Shaping a nanobody against a DUF4183 protein

A glutamate stands out at this site, a negative charge on a short strand that continues through a serine and two consecutive leucines. The strand belongs to a DUF4183 domain-containing protein from Bacillales, and the binder aimed at it was a 115-residue nanobody. Nothing here was measured in a laboratory: every structure and binding effect is a computational prediction.

Target sequence, possibly one domain of the protein: MAEKTFVNNSPATLQMTIFIRQGNEPFNQDGTVSFTLNPGESLLVSFGDPQNMFLNGLLLFTIFNGDLYSKIQFVTVASSELDNLLNINNTITITKTNTDYVISGSNV

Starting nanobody: QVQLVESGGALVQPGGSLRLSCAASGFTDPIKNFRWYRQAPGKEREWVAGMIIRIGDKSYEDSVKGRFTISRDDARNTVYLQMNSLKPEDTAVYYCNVLYGGDYWGQGTQVTVSS

Folding the sequences together gives this model.
Amino acid sequence: MAEKTFVNNSPATLQMTIFIRQGNEPFNQDGTVSFTLNPGESLLVSFGDPQNMFLNGLLLFTIFNGDLYSKIQFVTVASSELDNLLNINNTITITKTNTDYVISGSNV
Amino acid sequence: QVQLVESGGALVQPGGSLRLSCAASGFTDPIKNFRWYRQAPGKEREWVAGMIIRIGDKSYEDSVKGRFTISRDDARNTVYLQMNSLKPEDTAVYYCNVLYGGDYWGQGTQVTVSS
Repeated sequence: MAEKTFVNNSPATLQMTIFIRQGNEPFNQDGTVSFTLNPGESLLVSFGDPQNMFLNGLLLFTIFNGDLYSKIQFVTVASSELDNLLNINNTITITKTNTDYVISGSNV
Repeated sequence: QVQLVESGGALVQPGGSLRLSCAASGFTDPIKNFRWYRQAPGKEREWVAGMIIRIGDKSYEDSVKGRFTISRDDARNTVYLQMNSLKPEDTAVYYCNVLYGGDYWGQGTQVTVSS
């Protein structure tokens, strides 16, 4: 099982889905894990297995102050900026800007 | 069968303190995250506090920061919510939650803050 910490540094409750890569190839899918990430919450999420330890992408969905927002991002190019963000970092942080939810990575 | 049991809810005056407990049993793999939620009459259930057990990382909803503390005992699978400086708006049923492949919930314990 792989593990990754997700941090919601936003005022909104986020409905999160992460997409598990099958093996090492970006286009191959092994499944998903879904979880709620509350405002200010840090959550340790386990996913995959020894053969399937990388992410292909994520979806976040929220209703905040009556407005709907969703964002989906998928890796299609190995070693892209998104691939590195999702798969080199042990921590993924979501921060709200004025009109967007921005995803960043770090190692702690 | 997996089980979560909350206890410690009571009637208390404003400014008072309570400690809630959540005992977990029947889980075959280590629990990684404990969360406290609450539901006031006529409102949706809202998240209050959470803890990543292995590393001890704690997070809190803004309105309870500095007043509530989540903790666990060294024996594992029991977590606490220490609630200080209680206000009438803290009145709710408090639920323990574990993310363990899916959400597991306790039955809840009633906290009432009233003069």

Residues are numbered sequentially along each chain, with no antibody scheme. The glutamate was the target's Glu41, which formed a salt bridge with the binder's Arg35. The binder's Asn33 and Ile52 lay against target Leu43 and Leu44, while its Lys32 and Arg54 both paired with target Glu3. A script chose the substitutions, and each trial was built on and compared with the best design so far, called the reference.

1. Y100S scored above the starting design. Neither tyrosine nor serine at this CDR3 position kept a steady contact with the target, so the interface offered no explanation for the gain from a smaller, polar side chain. The variant became the reference.

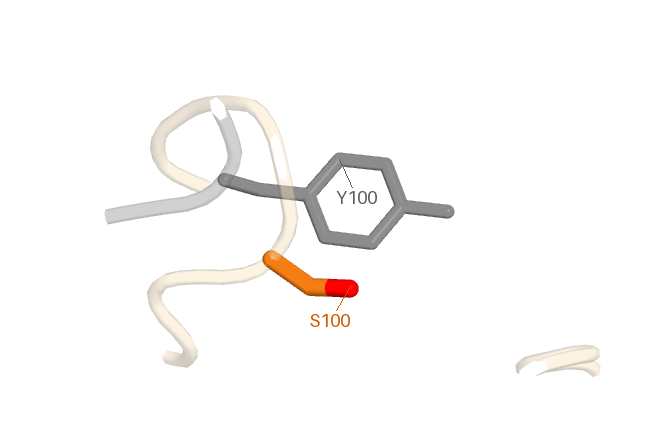
Y100S, with no target residue near enough to draw; close-ups show old side chains in gray, new ones in orange and target residues in blue. Here and below, any dashes link polar atoms that lie close in one sampled model; the description keeps to bonds found in a majority of the models.

2. K32W+R54K+D57S was predicted to bind far worse. In the reference, binder Lys32 in CDR1 had paired with target Glu3, rested on Leu44 and hydrogen-bonded to Ser46. In CDR2, Arg54 had also paired with Glu3, and Asp57 had hydrogen-bonded to target Ser42. The variant could not be placed reliably on the target. Tryptophan may have been too bulky, but no substitution was isolated, and all three were dropped.

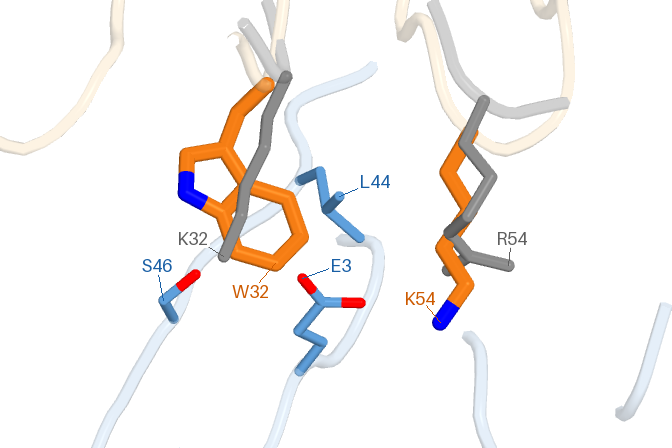
K32W+R54K laid onto the reference pose, beside target Glu3, Leu44 and Ser46.

3. K32L+R54K+L99I scored far above the reference. The binder's new Leu32 gave up the bonds to target Glu3 and Ser46 but stayed against Leu44, a natural hydrophobic partner. Lys54 preserved the other salt bridge to Glu3, and in CDR3, Ile99 only grazed target Leu43, where leucine had packed. One positive partner for Glu3 therefore seemed sufficient, though the credit could not be divided. All three were carried forward.

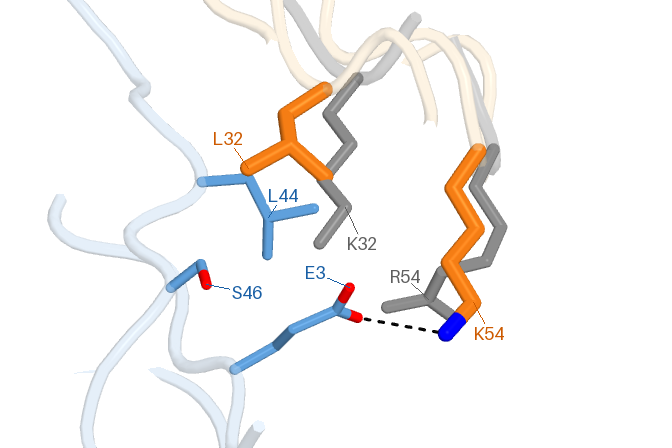
K32L+R54K with target Glu3, Leu44 and Ser46.

4. G56S+D57L+K58P scored about level with the reference. In this stretch of CDR2, positions 56 and 58 had no lasting target contact before or after. Binder Asp57 by now only brushed target Ser42, and leucine did the same. Elsewhere, the binder's Arg35 stopped packing against target Leu43, with no evident net cost. The reference was retained.

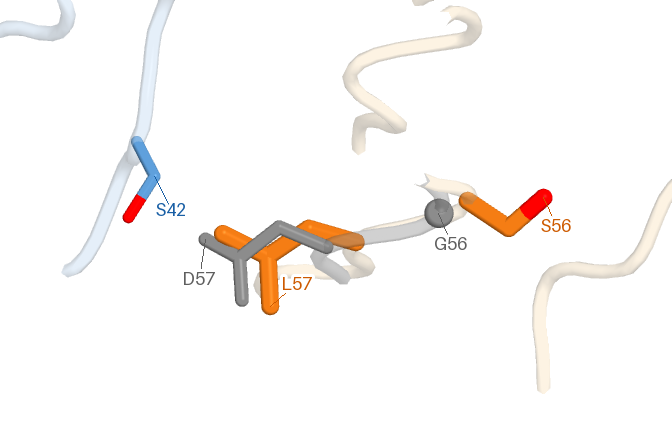
G56S+D57L near target Ser42.

5. D29F+I53V+D57L was computed to be strongly unfavorable. Positions 29 in CDR1 and 53 in CDR2 had no steady contact in either form, and Leu57 again just skimmed target Ser42. Yet the nanobody shifted: its framework Trp47 left target Gly40, and its Ser59 lost both its packing on Glu41 and its hydrogen bond to the Ser42 backbone. The damage thus appeared away from the substituted positions, and the set was discarded.

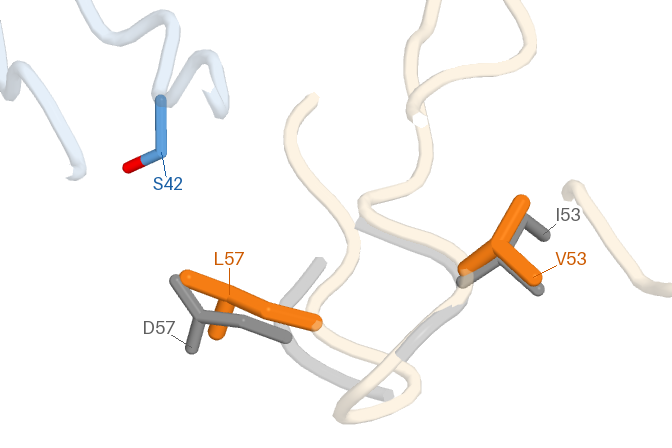
I53V+D57L near target Ser42.

6. L32R+R35Q+D57Q was expected to hurt badly, and no trustworthy pose emerged. Binder Arg35 in CDR1 had done two jobs, pairing with target Glu41 and packing against Leu43. Glutamine is shorter and neutral, so it cannot supply that salt bridge. Arginine at 32 also put a charge back beside target Leu44, while position 57 had little contact to lose. Either of the first two changes could plausibly have mattered.

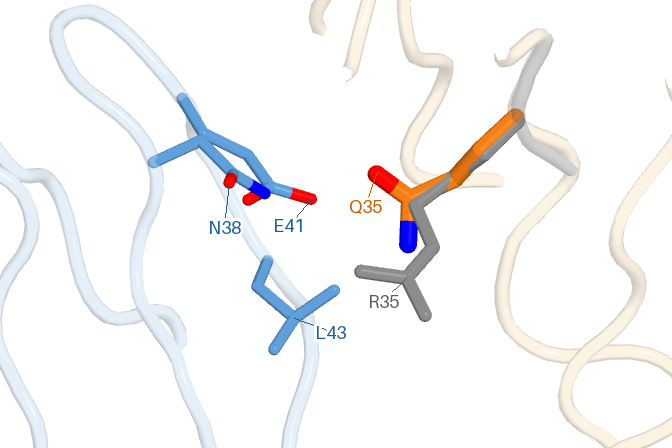
R35Q laid onto the reference pose, with target Asn38, Glu41 and Leu43.

7. K58P on its own scored far below the reference and left the binding pose uncertain. Binder Lys58 had made no steady contact, so the cause may lie in proline's restriction of the CDR2 backbone next to Ser59. The same proline had been tolerated in trial 4, however. Any such strain would have to depend on its neighbors, which there were serine and leucine.

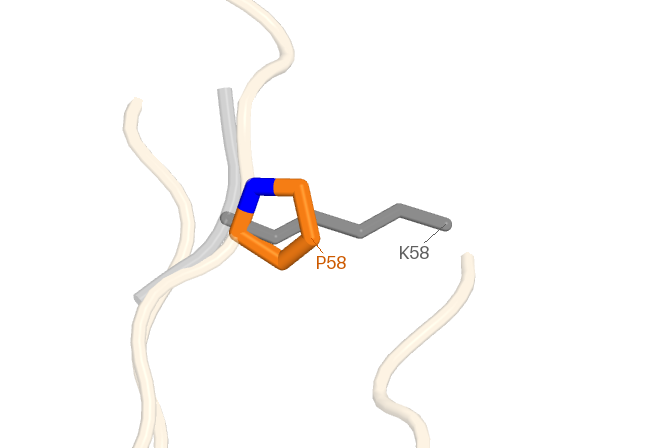
K58P laid onto the reference pose, with no target residue within drawing range.

8. D29F alone was predicted to bind much worse. Neither side chain engaged the target steadily, but the binder's Asn33 lost its packing against target Leu44. Swapping a small acid for an aromatic ring may have disturbed CDR1. This substitution could also have accounted for much of the loss in trial 5.

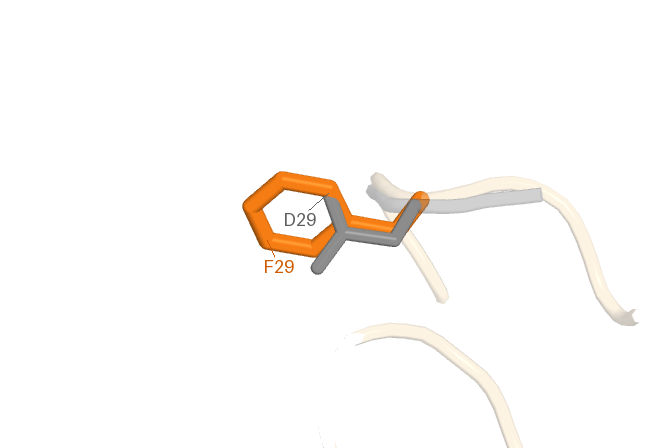
D29F, with no target residue close enough to show.

9. N33I+R35K+K54N came out as highly unfavorable in the computation, with no dependable placement. Binder Asn33 in CDR1 had touched both target leucines and hydrogen-bonded to the Leu44 backbone, a bond an isoleucine side chain cannot make. Lysine at 35 kept the charge that suits Glu41 but lacked arginine's broad guanidinium group, and Asn54 removed the charge facing Glu3. Three polar links were altered at once, so none could be singled out.

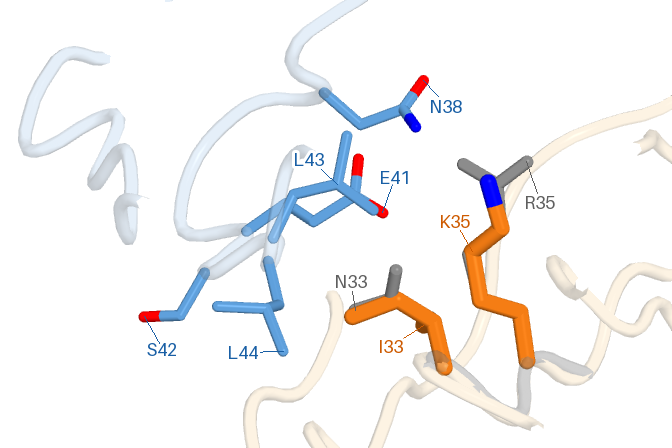
N33I+R35K laid onto the reference pose, with target Asn38, Glu41, Ser42, Leu43 and Leu44.

10. L32Y+N33Y+R35K also scored far below the reference, and its position on the target was unresolved. Two large rings replaced the binder's compact Leu32 and Asn33, which had both fitted against target Leu44. Crowding was a reasonable suspect, but so was the repeated replacement of Arg35 opposite target Glu41.

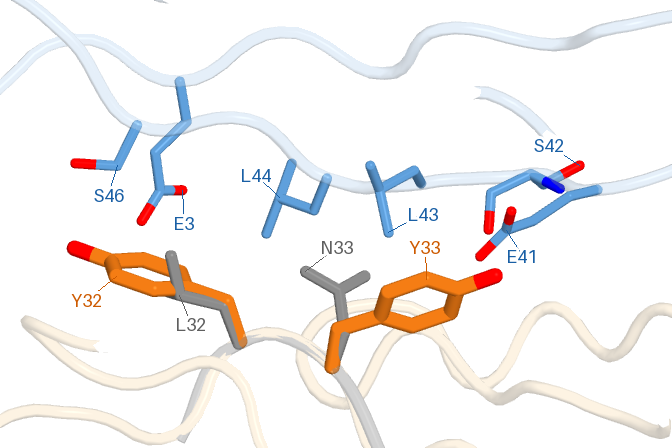
L32Y+N33Y laid onto the reference pose, with target Glu3, Glu41, Ser42, Leu43, Leu44 and Ser46.

11. L32M+N33S+S59D was expected to hurt binding greatly and yielded no credible complex. Methionine kept position 32 hydrophobic, while serine at 33 offered less reach and surface than asparagine. Binder Ser59 in CDR2 had rested on target Glu41 and bonded to the Ser42 backbone. An aspartate there would bring like charges together, a possible cause that was never tested alone.

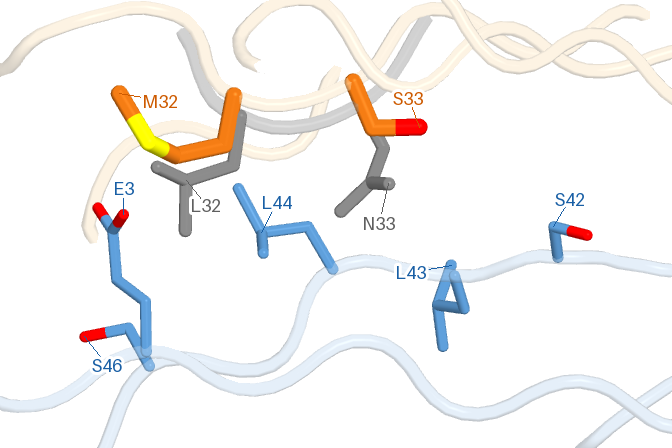
L32M+N33S laid onto the reference pose, with target Glu3, Ser42, Leu43, Leu44 and Ser46.

12. For R35Y+I52M+D57K, the prediction was far worse binding, without a settled pose. Tyrosine could not replace the charge that binder Arg35 presented to target Glu41. Methionine changed the shape of CDR2's Ile52, which had spanned target Ser42, Leu43 and Leu44. Lysine reversed the charge at position 57, on the fringe of the interface.

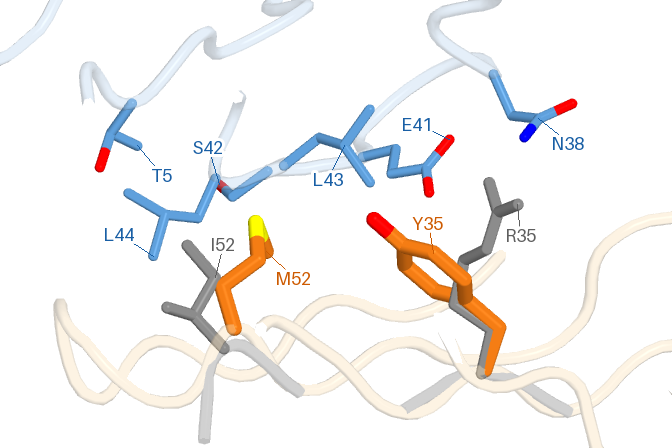
R35Y+I52M laid onto the reference pose, with target Thr5, Asn38, Glu41, Ser42, Leu43 and Leu44.

13. L32Y+R35Y+I52F scored far below the reference and could not be positioned with confidence. Aromatic rings replaced three binder residues that had packed along the target's leucine pair, and the charge facing Glu41 was removed again. The result suggested that added bulk was no substitute for fit and charge pairing.

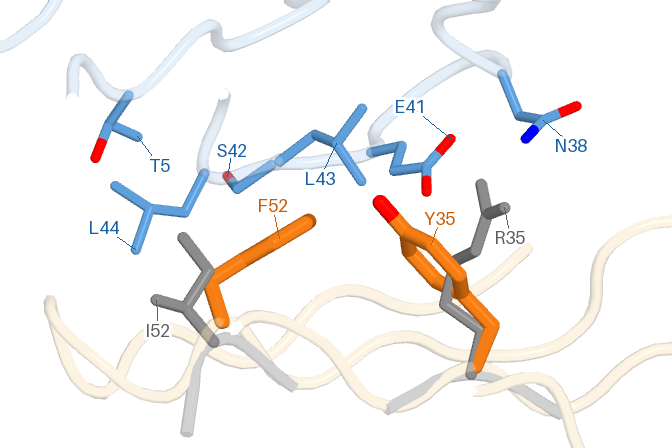
R35Y+I52F laid onto the reference pose, with target Thr5, Asn38, Glu41, Ser42, Leu43 and Leu44.

14. I52M by itself was computed to be very unfavorable. Methionine kept isoleucine's contacts with target Ser42, Leu43 and Leu44 and also reached Thr5, while binder Lys54 gained packing on Glu3. However, the binder's Leu32 and Asn33 both lost their packing against Leu44. The longer, unbranched side chain may have nudged CDR1 away, a cost the new contacts apparently did not repay.

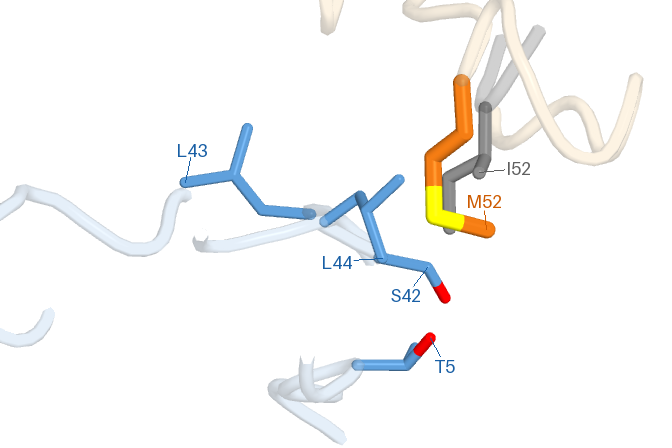
I52M with target Thr5, Ser42, Leu43 and Leu44.

15. L32A scored below the reference. Where the binder's leucine had packed against target Leu44, alanine made only glancing contact. This single substitution supported the idea that position 32 needed enough hydrophobic length to reach its partner, and leucine stayed.

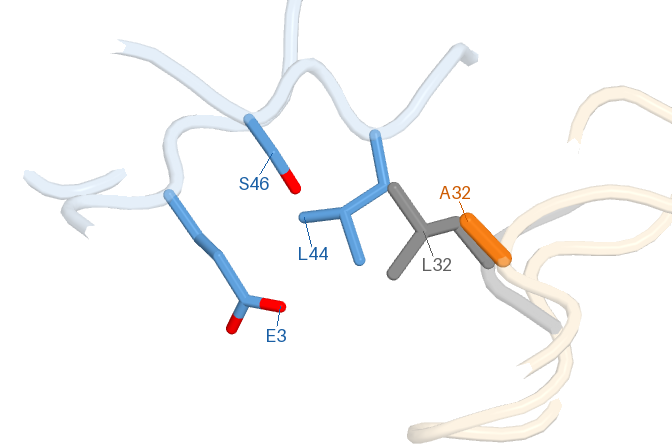
L32A with target Glu3, Leu44 and Ser46.

16. N33F+I52Q+K54D was predicted to bind far worse, and no reliable arrangement was found. Phenylalanine lacked the hydrogen-bonding amide of binder Asn33, and glutamine put a polar group where Ile52 had met the target leucines. Aspartate at 54 faced target Glu3 with a like charge instead of a salt bridge. Each was a plausible liability, but their effects were not separable.

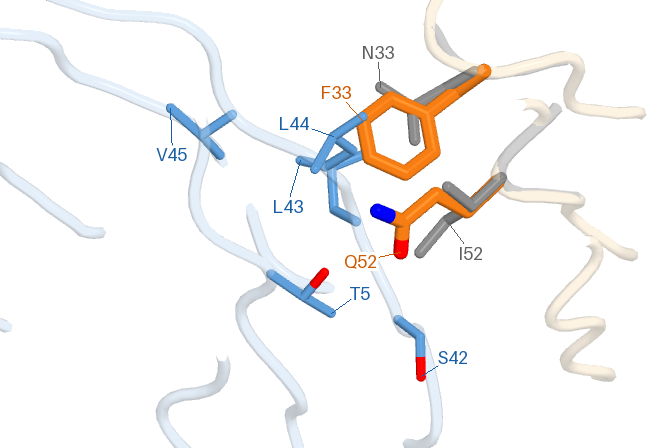
N33F+I52Q laid onto the reference pose, with target Thr5, Ser42, Leu43, Leu44 and Val45.

17. F34V+G101N+D103E was expected to help. Position 34 in CDR1 and positions 101 and 103 in CDR3 had no steady target contact before or after, so contacts did not explain the gain. A smaller residue between binder Asn33 and Arg35 might have eased their placement, or CDR3 might have settled differently. All three were kept.

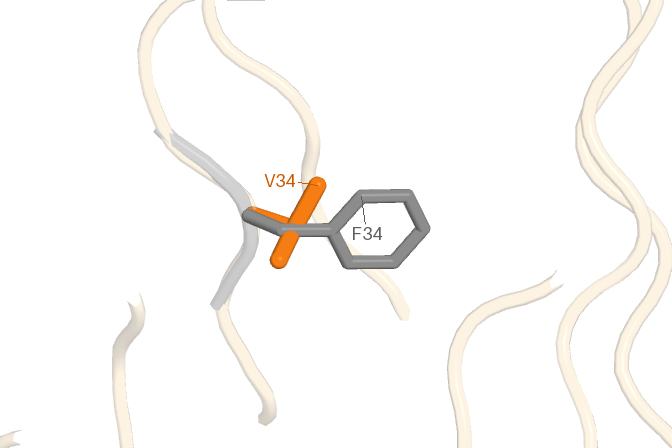
F34V, with no target residue near enough to draw.

The design from trial 17 was the best overall, combining K32L+F34V+R54K+L99I+Y100S+G101N+D103E. It scored far above the start, and its interface was predicted with confidence.

Final nanobody: QVQLVESGGALVQPGGSLRLSCAASGFTDPILNVRWYRQAPGKEREWVAGMIIKIGDKSYEDSVKGRFTISRDDARNTVYLQMNSLKPEDTAVYYCNVISNGEYWGQGTQVTVSS

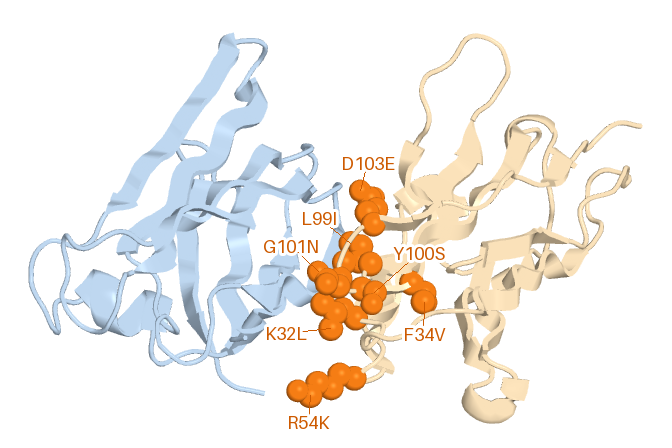
The whole final complex, with the target in pale blue, the binder in pale orange and side chains that differ from the start as orange spheres.

Against this target, the predictions favored a close fit to the leucine pair from modestly sized side chains. Binder position 32 did best with leucine against target Leu44, and position 52 with branched isoleucine across Ser42, Leu43 and Leu44. Asparagine at 33 combined packing on both leucines with a hydrogen bond to the Leu44 backbone.

Around that center, the favored design gave each target glutamate a positive partner: Arg35 for Glu41 and Lys54 for Glu3. The binder's small, neutral Ser59 bonded to the target's Ser42 backbone, and its Trp47, never varied, covered Asn38, Gly40 and Glu41. The case for positions 33, 35, 54 and 59 rested on contacts and combined substitutions.

The predictions argued most directly against alanine at 32, methionine at 52, phenylalanine at 29 and a lone proline at 58. Less directly, they discouraged aromatic rings crowding the target leucines and acids facing its glutamates. Positions with no target contact moved the predictions in both directions, so they could not be assumed free to change.